User: The target is an FCD domain-containing protein from Actinomycetota: MVRAELEALVTGLATPRMTKASLEALAAAEEQFAELTEELLDRRRSEAERTRLTGDWVRANYRFHDVIYEAAAVPLVERIAKSARRTFLSRWSPGGPEIDDLYRQNVYQHRAIRDAIAASSVEGARALAHEHVLHSGRLLEVILEHRSAA

The starting 68-residue minibinder is: SMSRKERLADEAVALLAEMIRKARESGDSERYVRGFRELQEEIKNGEVDEDDLEQLIEVARRVLERLR

Predicted complex (target, then binder):
């Protein structure tokens, strides 16, 4: 998958280029994404509340990756990478508890990428970003299948 | 004779064509493919400077090498 290789390369390029401010922004973005994921999966919230959170959840995911793109300083490549983003996202049901682990694995992957970058592990960050792109693609497919079936 | 910028532009367009072919083979979205095509057109129109062309060429080569 070309997207997975390109994102992995960008993440590797970003790793040695992170400033203190970039690392703080990355950590903050990871925390926000993790919090929104847990809110999204919290079934004590109404279905309307959880559905409303899906848009915020996607935007928090984009904020995490945008810190990485900015540090990589490859604007033409960043533009290509962003071209796959959906410009309008309908809100959707996050699904039943059977896919909660897919959402939480997404959080663990953001955390792992952050830690690899903070440790200056270029090849670690690259490999983790590659697997993360493949996982996020599978999660999106599952989400879209549930929306179509409904 | 062709300028350095023109030679880099020709190389970048060719590499992006290969990336488009690979993206379609791997099932990447048409939005993603369109992003590559739009960049190809800007390069053909002389709208991308030499430094950006060099960087793009290096990235594309590294990605295509990994996709072999």
């Amino acid at each position: 998958m070309v997207r997975a290789e390109l994102e992995a390369l960008v993440t590797g390029l970003a790793t040695p280029r992170m400033t203190k401010a970039s690392l703080e922004a990355l950590a903050a973005a990871e925390e926000q994404f993790a919090e929104l994921t847990e809110e999204l999966l919290d079934r004590r919230r109404s279905e309307a509340e959880r559905t409303r959170l899906t848009g915020d959840w996607v935007r928090a995911n984009y904020r995490f990756h945008d810190v990485i793109y900015e540090a990589a300083a490859v604007p033409l490549v960043e533009r290509i990478a962003k071209s796959a983003r959906r410009t309008f996202l309908s809100r959707w049901s996050p699904g039943g508890p059977e896919i909660d682990d897919l959402y939480r694995q997404n959080v663990y992957q953001h955390r792992a990428i952050r830690d690899a970058i903070a440790a200056s592990s270029v090849e670690g960050a690259r490999a983790l970003a590659h697997e993360h792109v493949l996982h996020s693609g599978r999660l999106l497919e599952v989400i879209l299948e549930h929306r179509s079936a409904a | 004779s062709m300028s350095r910028k023109e030679r880099l532009a020709d190389e970048a367009v060719a590499l992006l064509a290969e990336m488009i072919r690979k993206a379609r083979e791997s099932g990447d979205s048409e939005r993603y493919v369109r992003g590559f095509r739009e960049l190809q057109e800007e390069i053909k129109n002389g709208e991308v400077d030499e430094d950006d062309l060099e960087q793009l060429i290096e990235v594309a080569r590294r990605v295509l090498e990994r996709l072999r």

Where do they meet?

Advisor: All structures and binding outcomes here are computed predictions, not measurements. Binder helices 2 and 3 cover a hydrophobic patch including target V2, L6, L9, L76, V77 and I80. Helix 1 and the following loop meet the target's N-terminus.

User: With that as the baseline, what about M19→Q, Y32→E, E42→P and R66→E? In helix 2, Y32 contacts target V2, R3, I80, A81 and A84, and E42 pairs with target R79. M19 grazes target V2; R66 meets target E5 and R126.

Advisor: Predicted binding is weaker. E66 pairs with target R126, but the ring's packing and the bridge to target R79 disappear, probably outweighing that gain.

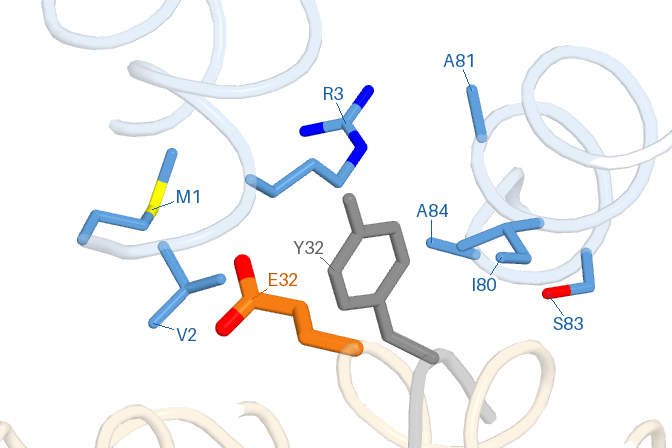
Y32→E near target V2, I80 and A84, with the old side chain gray, the new orange and target residues blue. These views use one predicted model apiece and draw its polar contacts as dashes; the text follows the consensus of the predictions, so the two can differ.

User: And L39→F with R62→K? L39 rests against target L76 and I80, and helix 3's R62 against target L9.

Advisor: The predicted effect is negative. F39 keeps both partners, while K62 only brushes target L9. The bulkier ring may fit less comfortably.

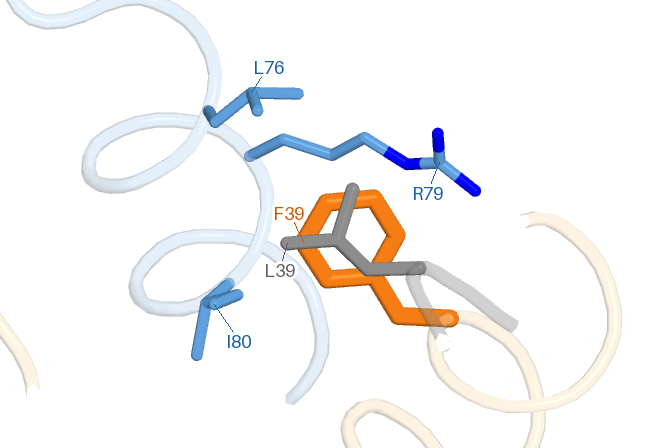
L39→F beside target L76 and I80.

User: What of D28→N, S29→Y, R62→E and V63→T? Loop residue D28 hydrogen-bonds to the backbone of target V2 and R3, S29 grazes target A84, and R62 and V63 cover target L9, E5 and L6.

Advisor: This variant is predicted to be strongly deleterious. E62 pairs with target R126, but both loop positions disengage. Aspartate suits exposed backbone amides at a helix's start, so its loss plausibly matters.

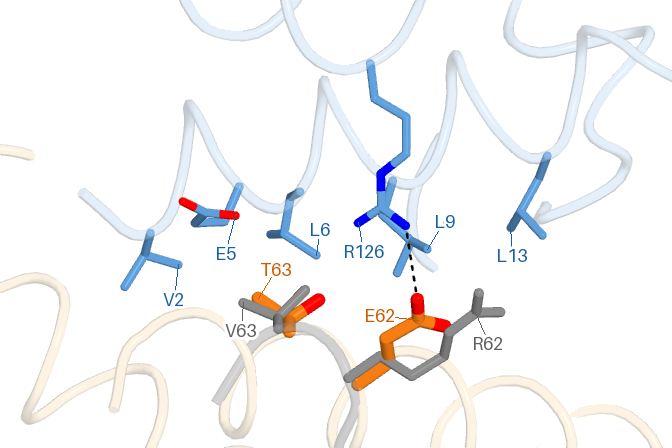
V63→T and R62→E near target L6, L9 and R126.

User: S29→N and L67→N? S29 skims target A84; L67, ending helix 3, contacts target V2 and E5.

Advisor: Predicted binding is much weaker. N67 hydrogen-bonds to target M1's backbone but loses target E5. Partly burying a polar amide may be costly.

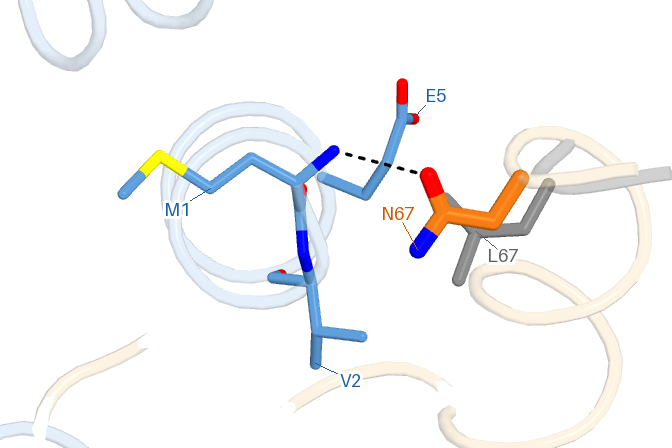
L67→N beside target M1, V2 and E5.

User: How about S26→I, Y32→L, L56→Q and R66→S? Besides Y32's broad packing, S26 grazes target M1 and V2, L56 grazes target V77, and R66 meets target E5 and R126.

Advisor: The predicted effect is strongly negative. L32 loses target A81 and A84, and Q56 sits beside hydrophobic residues; either could contribute.

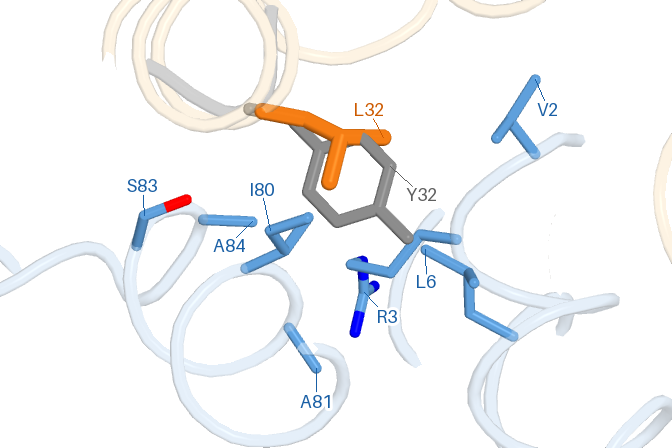
Y32→L near target V2, I80 and A84.

User: R31→Y, Y32→N, E42→D and L56→F? R31 joins Y32 against target A84, E42 pairs with target R79, and L56 skims target V77.

Advisor: These are predicted to be deleterious. D42 keeps the bridge and F56 gains target L76 and I80, but N32 retains only target R3, probably leaving the patch poorly covered.

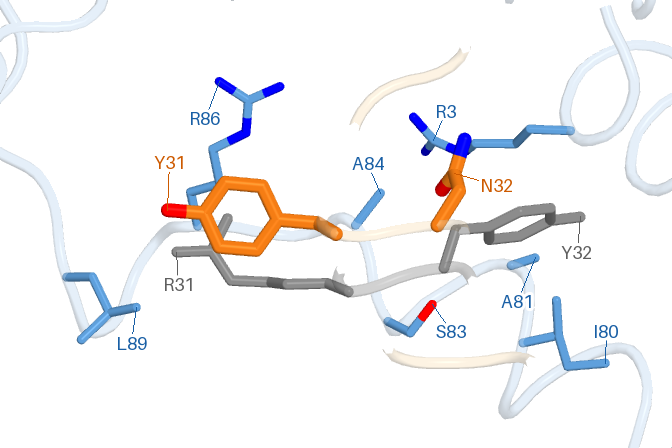
Y32→N and R31→Y near target R3, A84 and R86.

User: R31→G and Y32→F? R31 touches target A84 near the like-charged target R86, while Y32 spans target V2 and I80.

Advisor: Predicted binding is stronger, making this the baseline. G31's backbone hydrogen-bonds to target S83, and F32 adds target L6. Less repulsion and a more hydrophobic ring may both help.

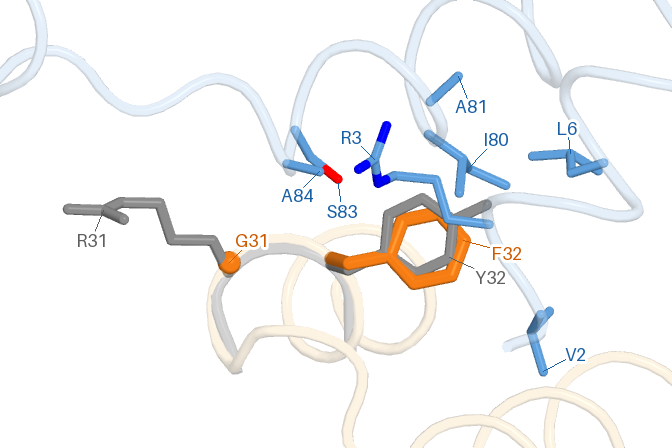
Y32→F and R31→G near target L6, I80 and S83.

User: G31→N, F32→V, F36→I and V48→L? G31 bonds to target S83, F32 and F36 share target I80, and loop residue V48 grazes target L76.

Advisor: The predicted effect is negative. N31 and I36 preserve their contacts, but V32 reaches only target R3, suggesting valine is too short.

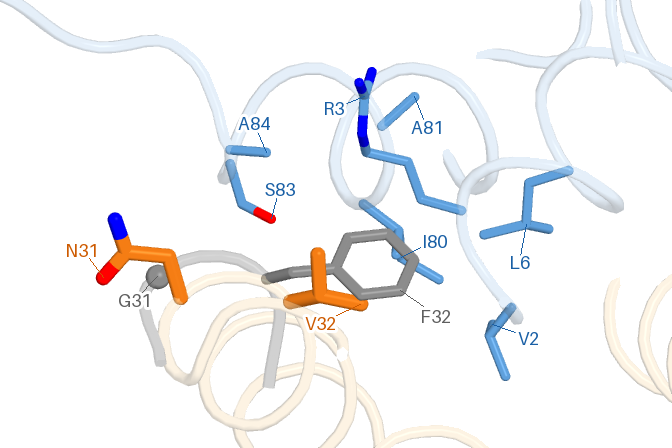
F32→V and G31→N near target R3, I80 and S83.

User: What about M19→Q, G35→M, R62→S and V63→I? M19 contacts target V2, G35 skims target I80 and S83, and R62 and V63 share target L9.

Advisor: Predicted binding is far weaker. M35 presses against target R79, I80 and S83, while binder G31 and Q55 lose hydrogen bonds. Added bulk at 35 may displace helix 2.

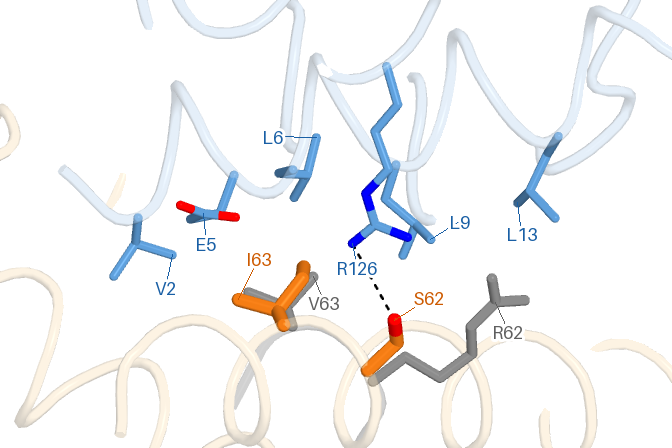
V63→I and R62→S near target E5, L6 and L9.

User: D28→M, S29→P, F36→W and D52→E? The originals touch the target's N-terminal backbone, A84 (lightly), I80 and L76, respectively.

Advisor: Together they are predicted to be strongly deleterious. W36 gains packing and hydrogen bonds, but the bonds from binder 28 and 31 vanish, perhaps costing more.

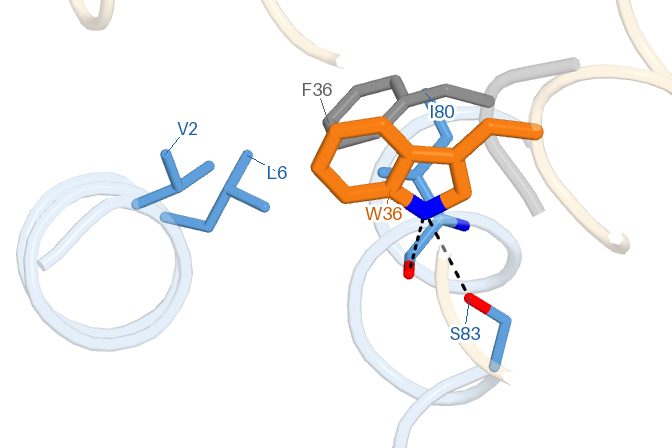
F36→W among target V2, L6, I80 and S83.

User: A23→M, G31→E, E42→L and Q55→Y? A23 touches target V2; the others make polar contacts with target S83, R79 and A73, respectively.

Advisor: The predicted effect is large and negative. E31 pairs with target R86, apparently too little to replace those three polar contacts.

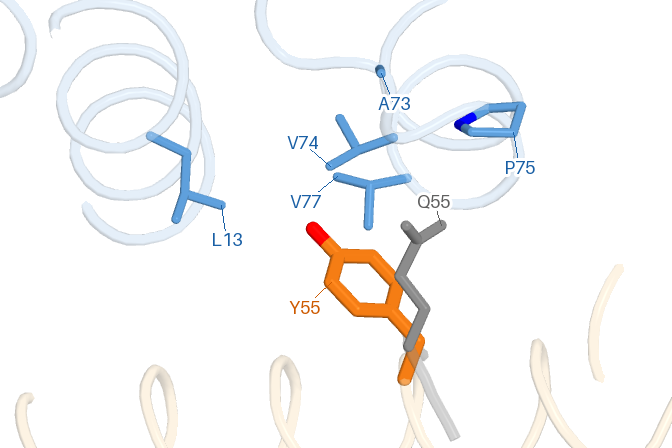
Q55→Y beside target A73 and V74.

User: K22→L, F36→L, D49→P and V63→I? K22 grazes target V2, F36 touches target I80, loop residue D49 has no stable partner, and V63 meets target E5, L6 and L9.

Advisor: This variant is predicted to be beneficial and becomes the baseline. The changed positions keep their partners, while binder L56 gains target L76. The contacts don't clearly explain the improvement.

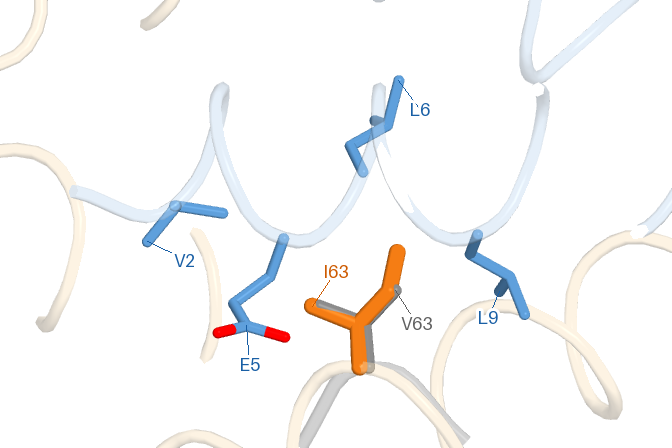
V63→I beside target E5, L6 and L9.

User: A23→S and L39→A? A23 sits against target V2, and L39 against target L76 and I80.

Advisor: The pair is predicted to be neutral, so the baseline stays. S23 keeps target V2 and A39 keeps only target I80, suggesting position 39 needs little bulk.

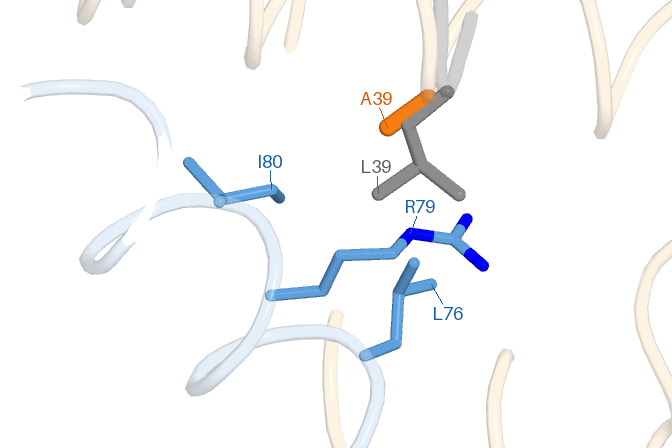
L39→A near target L76 and I80.

User: S26→A, L36→M, R62→A and L67→A? S26 brushes target M1 and V2, L36 meets target I80, R62 target L9, and L67 target V2 and E5.

Advisor: Predicted binding is about the same, and the baseline stands. A26 contacts target M1, M36 and A62 keep their partners, and A67 largely withdraws. Long side chains at 62 and 67 seem dispensable.

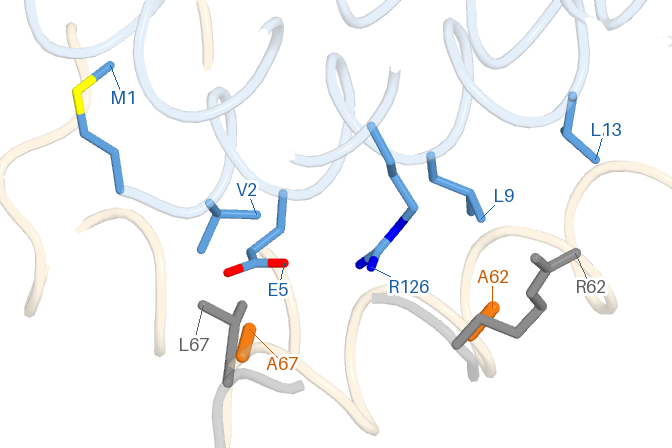
R62→A and L67→A near target V2, E5 and L9.

User: D28→Y and F32→Y? D28 holds the target's N-terminal backbone, and F32's partners include target L6 and I80.

Advisor: The predicted effect is strongly negative. Y28 makes no lasting contact, and Y32 loses target L6. Both the missing hydrogen bonds and the restored hydroxyl could hurt.

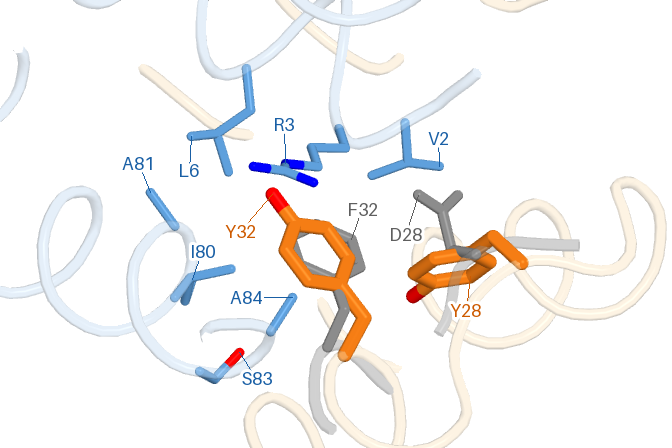
F32→Y and D28→Y near target V2, R3 and L6.

User: A23→D and L67→F? Both originals contact target V2, and L67 also target E5.

Advisor: Predicted binding weakens. F67 adds target M1, but D23 scarcely reaches target V2, and binder D28 loses its bond there. A second carboxylate may disturb the loop.

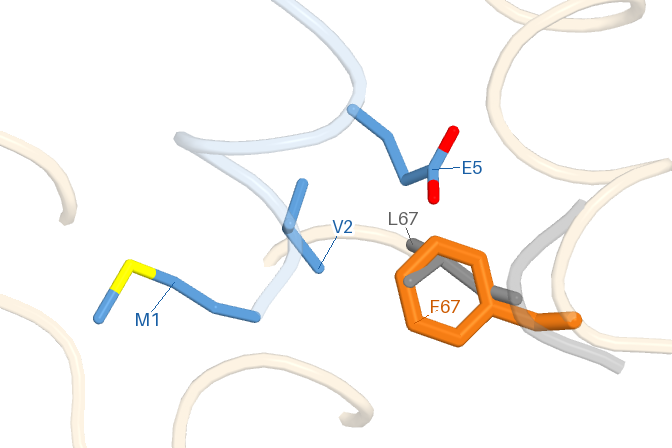
L67→F beside target M1, V2 and E5.

User: F32→A and L56→H? F32 spans target V2, R3, L6, I80 and A84; L56 touches target L76.

Advisor: These are predicted to be strongly deleterious. H56 adds target P75, but A32 merely grazes target I80, and binder L39 and D52 lose their packing. Removing the ring probably leaves a gap.

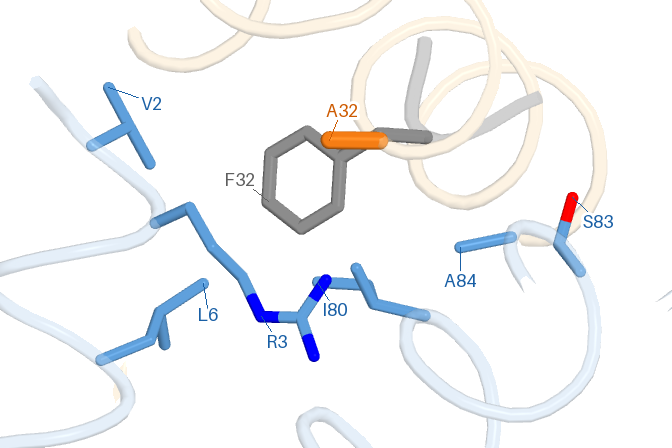
F32→A near target V2, L6 and I80.

User: Which design is best overall?

Advisor: The predictions favor the one carrying K22→L, R31→G, Y32→F, F36→L, D49→P and V63→I: SMSRKERLADEAVALLAEMIRLARESGDSEGFVRGLRELQEEIKNGEVPEDDLEQLIEVARRILERLR

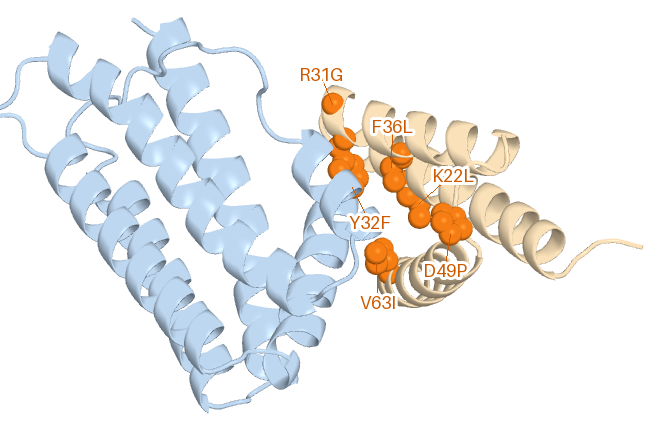
The final complex, with the target pale blue, the binder pale orange and changed side chains as orange spheres.

User: What does this target want from a binder?

Advisor: The predictions favor phenylalanine at binder 32, spanning target V2, L6 and I80, and aspartate at 28, bonding to the target's N-terminal backbone. Around them, they favor glycine at 31 and 35 near target S83, a small neutral residue at 23, and aliphatic residues at 36, 56 and 63. Binder E42 supplies a salt bridge to target R79, while 39, 62 and 67 appear to tolerate alanine.

They disfavor shrinking 32 or making it polar, replacing D28, crowding 35, and placing polar residues at 56 or 67. Every variant combines changes, so these single-position preferences remain inferences.